User: The target is Cas2, a CRISPR-associated endoribonuclease from Actinomycetes, and the binder is an antibody Fv.

Target: MATLTVIAAYDVREDDRRARLAALLQAYGDRVQKSVFVMMLEEEELEELRGHVGRIIDPKTDSFLVYRQCSPCWDKQLTVGQARTPSPVRYWAVF

Starting design: VH: QVQLVQSGAEVKKPGASVKVSCKASGYTGTPALMHWVRQAPGQGLEWMGYISTPSGYTKYAQNFQDRVTMTRDTSISTAYMELSRLRSDDTAVYYCARTEINDYDGEQIEYWGQGTTVTVSS VL: DIVMSQSPSSLSASVGDRVTITCKSSQSLFDSDYNANLLAWYQQKPGKSPKLLIYWASNRASGVPDRFSGSGSGTDFTLTISSLQPEDFATYYCQQQDNGYTFGQGTKLEIK

Computed backbone of the complex, before any changes:
């Protein structure tokens, strides 16, 4: 299956759950700014991640959203301030 | 408890590559980051990067980005670090280390391998 | 990349002394996801792997004696050993965990 570039953003106010979520997402991608990660995932990995996230967040108070980024649009990203540039090509590095 | 066992010492010539392995045993199934940290004789600790065990995602320190490759084989619980275009100043002890992603404390390095000595000489 | 600077590079002290080691980062280590400063301290004895002492600037790791304490925030951090014991003579490293896992250059603590 093709690798997806996804942007994940969250709003989790409880300190312990927020820290757990950030630690989990570090295992799948790179934080580009506060509460925002970029990940390069296969669809199976995204579904697995969704399961892990569901065990952490409180659906009554927390939010977690994922946007698929089109490949042509990704190269036109703009960063200002302390926002980080994500790793450019994870998939080719594995080969 | 998790134990990390690394491959044996290596002697290499300048310009060659070295690949060090790190096998985890006693694993609990928790997602993890496998770090590589080196220490030249009489020098401090130098973080080289990590690889994520569930995804294979890598993050490299800037100084190593053009020469290091980290891989893992989940079927045998083993991580690898390969450093290319070796120079004499790459002589060091290379450690693998493991950060478990868990419900409590996140991203702390809790487990270290025994270290692998790599000597680069003419 | 975040640059970590430790001081002093080395020091000599006697058993029972109180010692202080400082660590400075090139940018703030406060992380709003953890609501904490992502700074750790390690102890390393010759020929041994490093051992975690302090995480999130001030939390002692399991099994670490009370004489070790960490403090500080933002860019300035301190490890304090309140009463040195013979087993405390080692090299100490700070490590930022905010962007990568880079170490300070180390502080060698020697017996006087």
């Amino acid at each position: 299956m093709a690798t997806l570039t996804v942007i994940a953003a969250y709003d989790v106010r409880e300190d312990d759950r927020r820290a757990r979520l950030a630690a989990l997402l570090q295992a799948y991608g790179d934080r580009v700014q506060k509460s925002v990660f970029v990940m390069m995932l296969e669809e199976e990995e995204l579904e697995e991640l969704r399961g892990h996230v569901g065990r952490i967040i409180d659906p009554k108070t927390d939010s977690f959203l994922v946007y698929r980024q089109c490949s042509p649009c990704w190269d036109k990203q703009l960063t200002v301030g302390q926002a980080r540039t994500p790793s450019p090509v994870r998939y080719w590095a594995v080969f | 408890q998790v134990q990390l066992v690394q491959s044996g010492a290596e002697v290499k010539k300048p310009g060659a590559s070295v690949k060090v392995s790190c096998k985890a045993s006693g694993y609990t199934g928790t997602p993890a980051l496998m770090h590589w940290v080196r220490q030249a004789p009489g020098q401090g600790l130098e973080w080289m990067g990590y690889i994520s065990t569930p995804s294979g995602y890598t993050k490299y320190a800037q100084n190593f980005q053009d020469r290091v490759t980290m891989t893992r084989d989940t079927s045998i619980s083993t991580a690898y670090m390969e450093l290319s275009r070796l120079r004499s100043d790459d002589t060091a002890v290379y450690y693998c280390a493991r950060t478990e992603i868990n419900d409590y404390d996140g991203e702390q390095i809790e487990y270290w391998g025994q270290g692998t000595t790599v000597t680069v000489s003419s | 990349d975040i640059v970590m600077s430790q001081s002093p590079s080395s020091l000599s002290a006697s058993v029972g002394d109180r010692v202080t080691i400082t660590c400075k980062s090139s940018q703030s280590l406060f992380d709003s996801d953890y609501n904490a400063n992502l700074l750790a301290w390690y102890q390393q004895k010759p020929g041994k792997s490093p051992k975690l002492l302090i995480y999130w600037a001030s939390n002692r790791a399991s099994g670490v004696p009370d004489r070790f304490s960490g403090s500080g925030s933002g860019t300035d951090f301190t490890l304090t050993i309140s009463s040195l014991q013979p087993e405390d003579f080692a090299t100490y490293y700070c490590q930022q965990q905010d962007n990568g896992y880079t170490f300070g250059q180390g502080t060698k603590l020697e017996i006087k």

Where does the antibody sit?

Advisor: It covers a helical stretch around A19 to Y28 and the neighbouring strand and loop residues, including Y10, D30, R31 and S35. All structures and outcomes here are computed predictions, untested by experiment. H: and L: mark the binder's heavy and light chains, target residues have no prefix, and numbering is sequential along each chain.

User: The first step is L:D33R. Is it likely to make the binder stickier?

Advisor: No, likely less sticky. In CDR-L1, L:D33 forms a salt bridge with R31 and hydrogen bonds to Y10 and S35. The arginine variant cannot be placed reliably, but a positive charge between R18 and R31 is plausibly repelled.

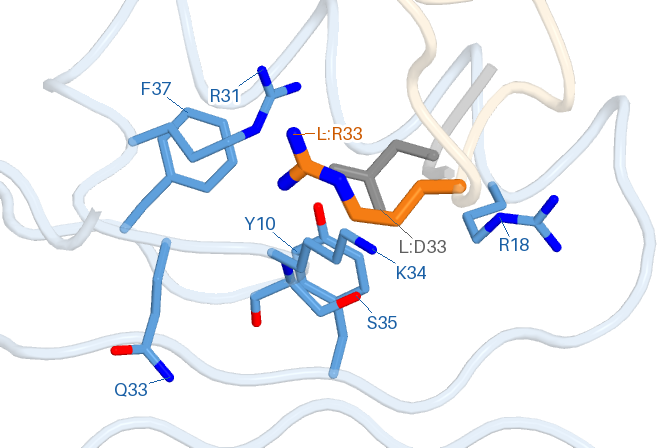
L:D33R is overlaid on the incumbent's pose, with the old side chain gray, the new one orange, and target residues including Y10, R18 and R31 blue. The close-ups each come from a single predicted structure, whose polar contacts are dashed; a bond that most other predictions lack is treated as absent in the text.

User: Does H:Y57H strengthen or weaken the complex?

Advisor: It is predicted to strengthen it, and becomes the incumbent, the best design so far. The CDR-H2 tyrosine rests against Y28, G29 and D30. Histidine still touches the first two and adds hydrogen bonds to D30 and the G29 backbone. The smaller polar ring seems to suit this edge, although L:D33 loses its bond to S35 and L:N99 leaves R84.

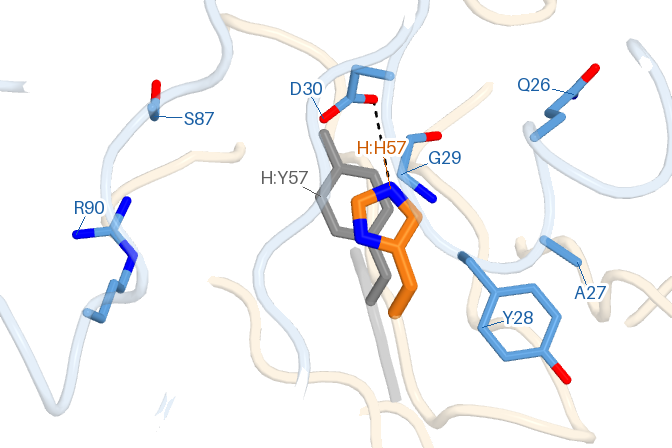
H:Y57H is shown with Y28, G29 and D30.

User: True or false: L:S32Q would outperform the incumbent.

Advisor: False, the two are predicted to tie, so serine stays. This CDR-L1 residue bonds to R18 through its backbone, which glutamine preserves. New hydrogen bonds, from glutamine to K34 and from H:E107 to Q26, may be offset by the loss of the salt bridge between H:K59 and D30.

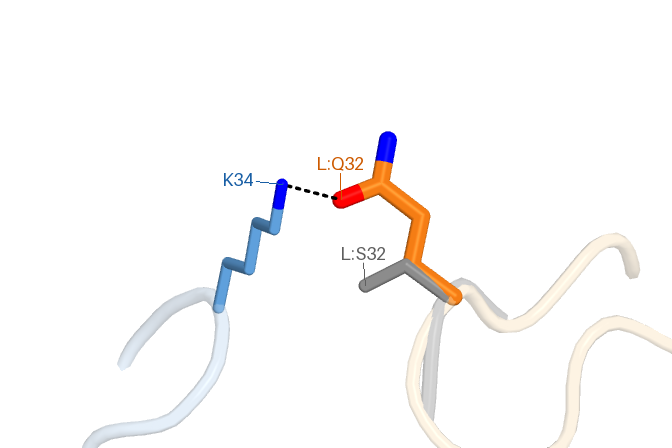
L:S32Q is shown beside K34.

User: Does L:D31W help or hurt?

Advisor: It hurts predicted binding badly. The CDR-L1 aspartate pairs with R31, whereas the tryptophan variant has no dependable binding position. The large indole may not fit here, so the incumbent stands.

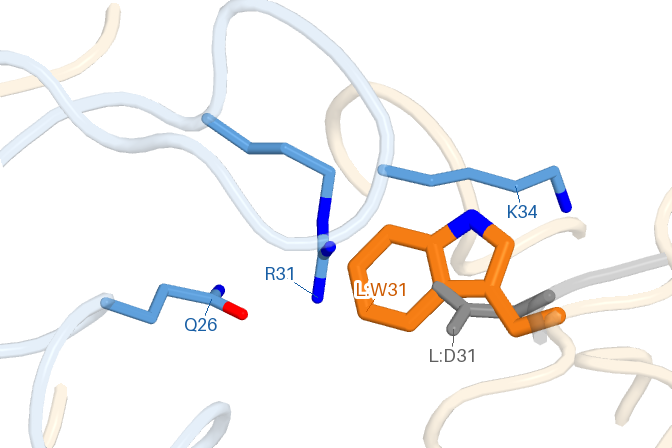
L:D31W appears with Q26, R31 and K34.

User: What's the verdict on L:D33K?

Advisor: Unfavourable, with much weaker predicted binding. Lysine removes the carboxylate that engages Y10 and R31, and the resulting arrangement is uncertain. As with arginine, the likely trouble is a positive side chain facing an already positive patch.

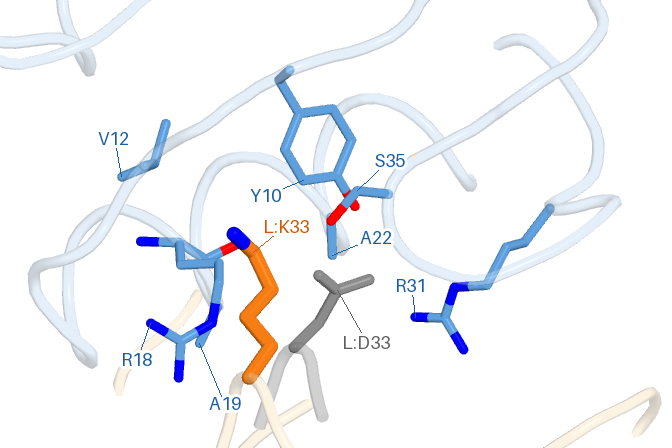
L:D33K is overlaid on the incumbent's pose near Y10, R18 and R31.

User: Are H:L33Y and H:E107M together likely to make the binder stickier?

Advisor: No, likely less sticky. H:L33 in CDR-H1 lies against Q26 and A27. Tyrosine keeps those contacts and adds hydrogen bonds to the A23 and A27 backbones. In CDR-H3, glutamate's contact with A23 gives way to a methionine that only grazes Q26. The added bonds apparently fail to cover some other cost, which could come from either mutation. Neither is kept.

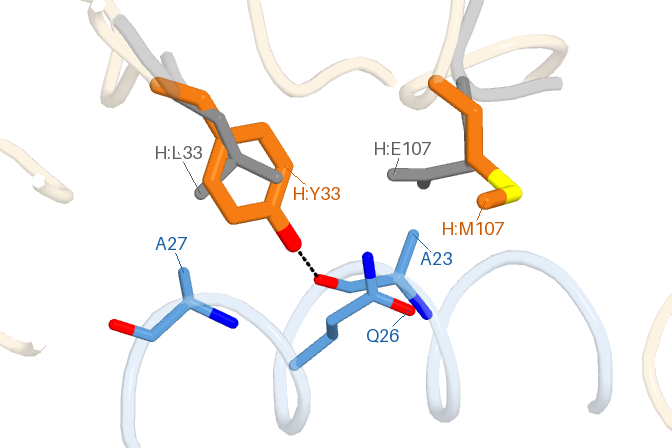
H:L33Y and H:E107M are shown with A23, Q26 and A27.

User: Does L:D31L strengthen or weaken the complex?

Advisor: It does neither in the prediction, so aspartate stays. Leucine trades the R31 salt bridge for packing against the same residue, while L:D33 regains its bond to S35 and L:D98 picks up a salt bridge and backbone hydrogen bond with R84. The charge at L:D31 thus looks dispensable, suggesting that tryptophan's problem is bulk.

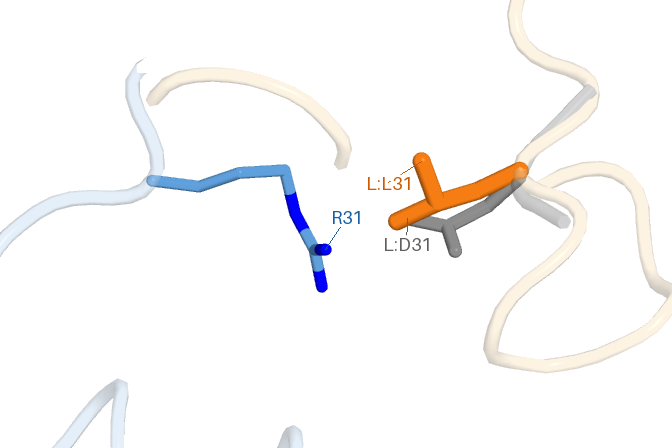
L:D31L is shown beside R31.

User: True or false: H:S52T with H:G106N would outperform the incumbent.

Advisor: True, by a wide predicted margin, and both are carried forward. In CDR-H2, threonine keeps serine's contact with A27 and its hydrogen bond to that backbone. In CDR-H3, glycine has no consistent partner, but asparagine bonds to the D16 and R20 backbones. H:P31 also reaches H52, and H:D103 gains hydrogen bonds to R20 and H52. Lost are the H:H57 bond to G29, the H:K59 salt bridge and the H:E107 contact with A23. The new grip on the helix is a plausible cause, though neither mutation is tested alone.

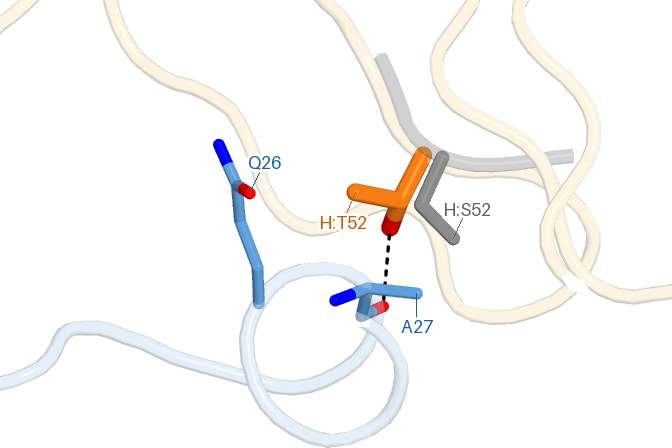
H:S52T is shown with Q26 and A27.

User: Does L:D33N help or hurt?

Advisor: It is predicted to hurt. Asparagine retains the bonds to Y10 and R18 and finds contacts with A19, A22 and K34, but loses the R31 salt bridge and the bonds to S35. Since it is nearly aspartate's size, this points to the value of the negative charge.

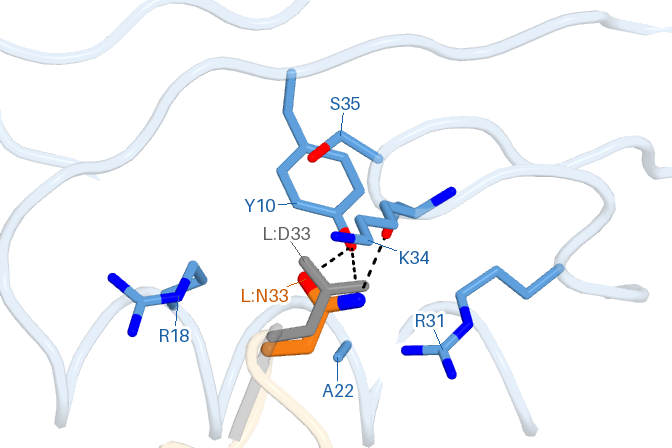
L:D33N appears among Y10, R18, R31 and S35.

User: What's the verdict on H:S55V?

Advisor: Favourable: predicted binding improves, making this the incumbent. The CDR-H2 serine touches Y28 and bonds to the A27 backbone. Valine gives up that bond but nestles against Y28, L41 and E45, while neighbouring H:P54 settles onto A27 and Y28. Covering this largely nonpolar patch appears to be worth more than the hydroxyl.

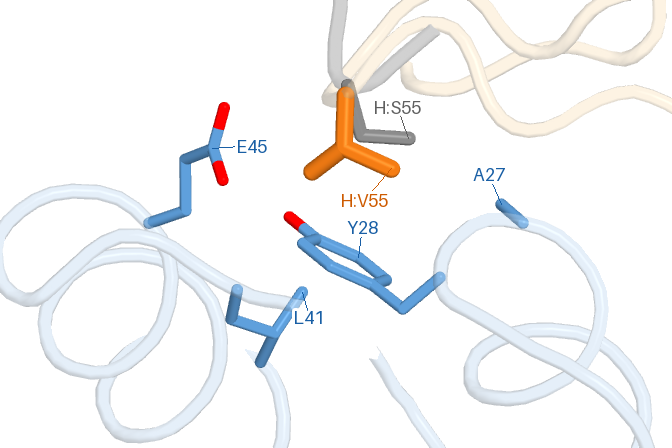
H:S55V is shown with A27, Y28, L41 and E45.

User: Is H:L33V plus L:D33Y likely to make the binder stickier?

Advisor: No, likely far less sticky. The shorter valine loses leucine's hold on Q26 and A27. Tyrosine lies against Y10, R18, K34 and S35, but of aspartate's polar links only the backbone bond to R18 survives. L:S32 and L:Y34 also lose contacts, and L:D98 loses a salt bridge to R31. Both chains suffer, so the blame cannot be divided.

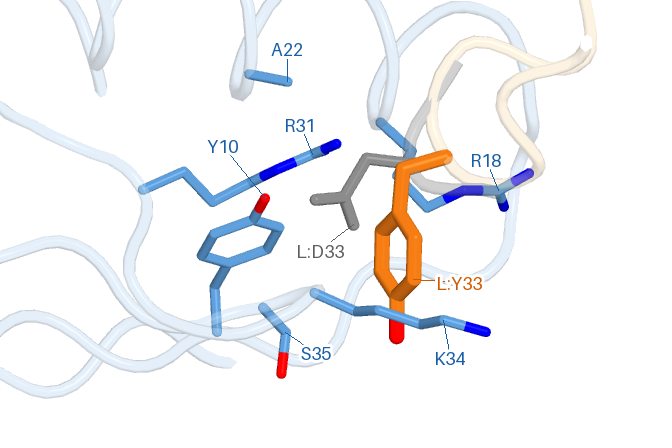
L:D33Y appears with Y10, R18, R31, K34 and S35.

User: Does H:D103L strengthen or weaken the complex?

Advisor: Neither, as modelled, and the incumbent stands. This CDR-H3 aspartate bonds to H52, forms a salt bridge with R55 and touches I56. Leucine replaces those with packing against H52 and keeps the backbone bond to R20. Meanwhile H:N106 gains a bond to D16 and loses one to R20. Perhaps the salt bridge barely repays the cost of shedding water.

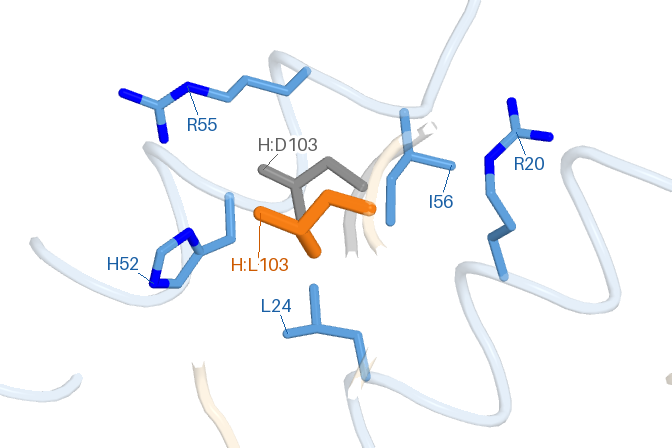
H:D103L is shown with R20, H52, R55 and I56.

User: True or false: H:L33N with L:D33E would outperform the incumbent.

Advisor: False, it is expected to underperform. Asparagine only brushes Q26 and A27, where leucine sits snugly. Glutamate keeps the charge and the bonds to Y10 and R18, yet touches R31 without a salt bridge and no longer bonds to S35. H:N106, L:S32 and L:Y34 lose contacts too. The longer acid may be misaligned, but this step cannot separate that from the loss of leucine.

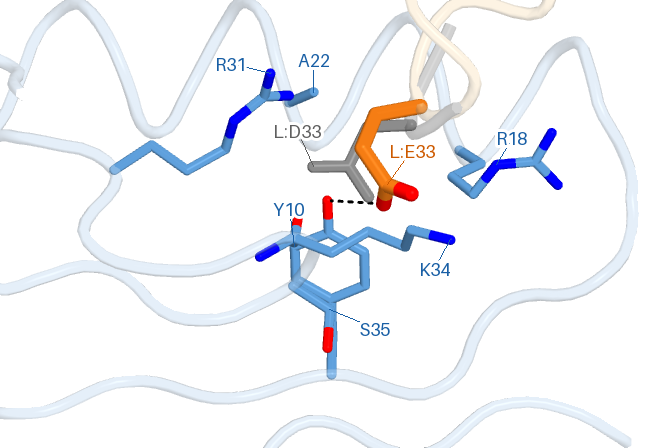
L:D33E appears among Y10, R31, K34 and S35.

User: Does H:Y50F with H:T52N help or hurt?

Advisor: The pair is predicted to hurt severely. Phenylalanine lacks the hydroxyl that H:Y50 offers Q26, and asparagine replaces the threonine bonded to the A27 backbone. The variant's placement is too uncertain to read new contacts, and either CDR-H2 mutation could be responsible.

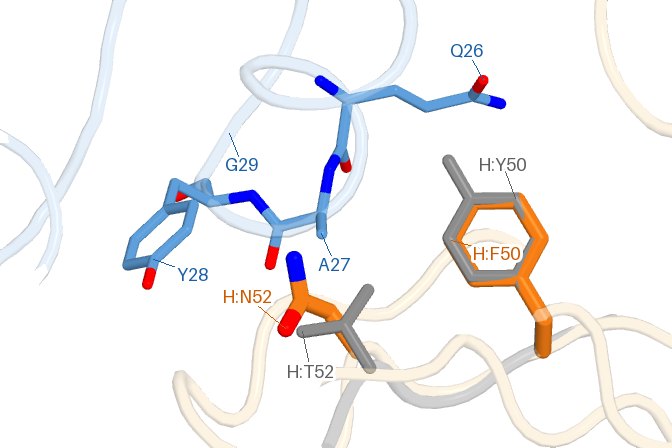
H:Y50F and H:T52N are overlaid on the incumbent's pose near Q26, A27 and Y28.

User: What's the verdict on H:I101V?

Advisor: Neutral. Predicted binding is unchanged, so isoleucine stays. Both side chains reach from CDR-H3 to A23 and L24, which suggests that the extra carbon adds little on this nonpolar face.

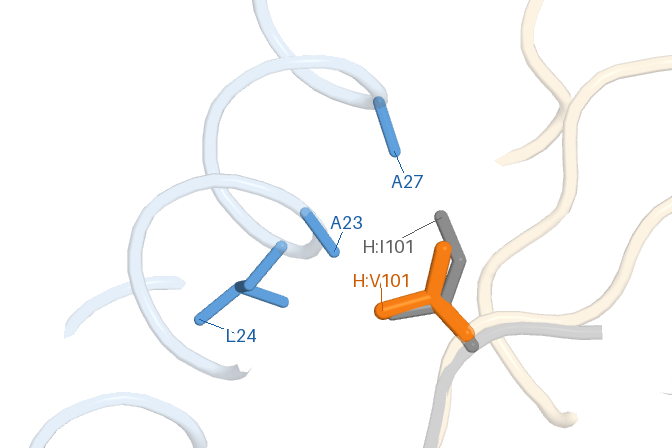
H:I101V is shown with A23, L24 and A27.

User: Are H:T52Y and H:D105E likely to make the binder stickier?

Advisor: No, likely much less sticky. H:T52 fits closely against A27, whereas H:D105 in CDR-H3 hardly reaches R20. No trustworthy arrangement emerges for the variant. An aromatic ring crowding the helix is a reasonable guess, though the glutamate's part is not isolated.

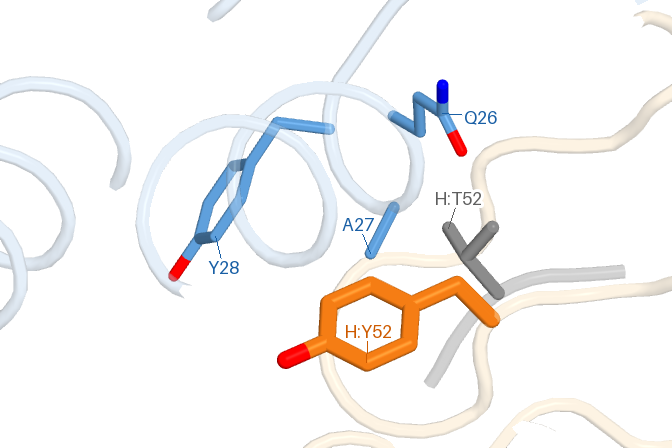
H:T52Y appears beside Q26, A27 and Y28.

User: Does H:T52D strengthen or weaken the complex?

Advisor: It greatly weakens the predicted complex, leaving no clear binding position. Threonine's hydroxyl can donate a hydrogen bond to the A27 backbone. Charged aspartate cannot, and would probably be partly buried beside a carbonyl oxygen.

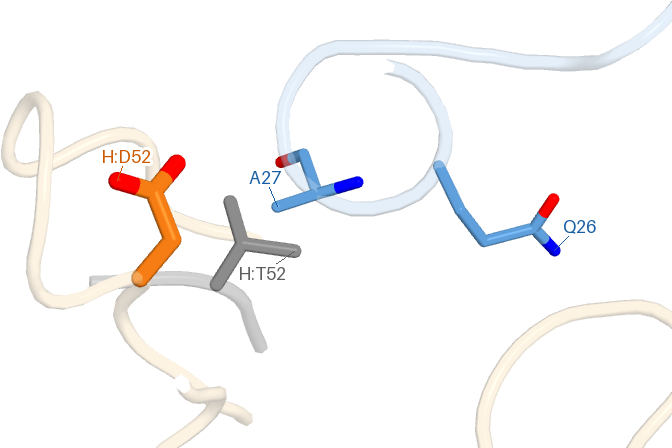
H:T52D is shown with Q26 and A27.

User: Which design comes out best overall?

Advisor: The one carrying H:Y57H, H:S52T, H:G106N and H:S55V, with the light chain unchanged. It is predicted to bind far better than the start, and its interface is modelled with confidence.

Final design: VH: QVQLVQSGAEVKKPGASVKVSCKASGYTGTPALMHWVRQAPGQGLEWMGYITTPVGHTKYAQNFQDRVTMTRDTSISTAYMELSRLRSDDTAVYYCARTEINDYDNEQIEYWGQGTTVTVSS VL: DIVMSQSPSSLSASVGDRVTITCKSSQSLFDSDYNANLLAWYQQKPGKSPKLLIYWASNRASGVPDRFSGSGSGTDFTLTISSLQPEDFATYYCQQQDNGYTFGQGTKLEIK

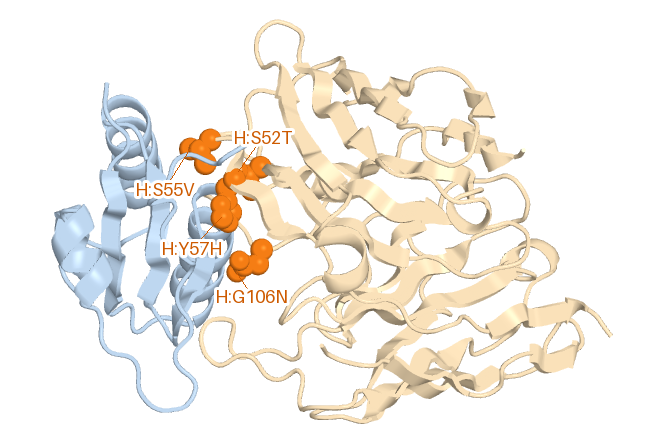
The whole final complex is shown with the target pale blue, the binder pale orange, and side chains that differ from the start as orange spheres.

User: So what does this target want from a binder?

Advisor: The predictions favour a short acid at L:D33, facing Y10, R31 and S35. Along the helix and its end, they favour a small hydroxyl-bearing residue at H:T52, a compact hydrophobe at H:V55 for Y28 and L41, and a polar ring at H:H57 for D30. An amide at H:N106 reaches the helix backbone, although its benefit is seen only together with H:T52. Leucine at H:L33 and tyrosine at H:Y50, both against Q26, look worth keeping, again on evidence from paired mutations.

There is more freedom at L:S32, L:D31, H:I101 and H:D103, which accept glutamine, leucine, valine and leucine respectively, so not every salt bridge is needed. The predictions argue against removing or reversing the charge at L:D33, putting a large ring at L:D31, and placing an acid, or probably anything bulky, at H:T52.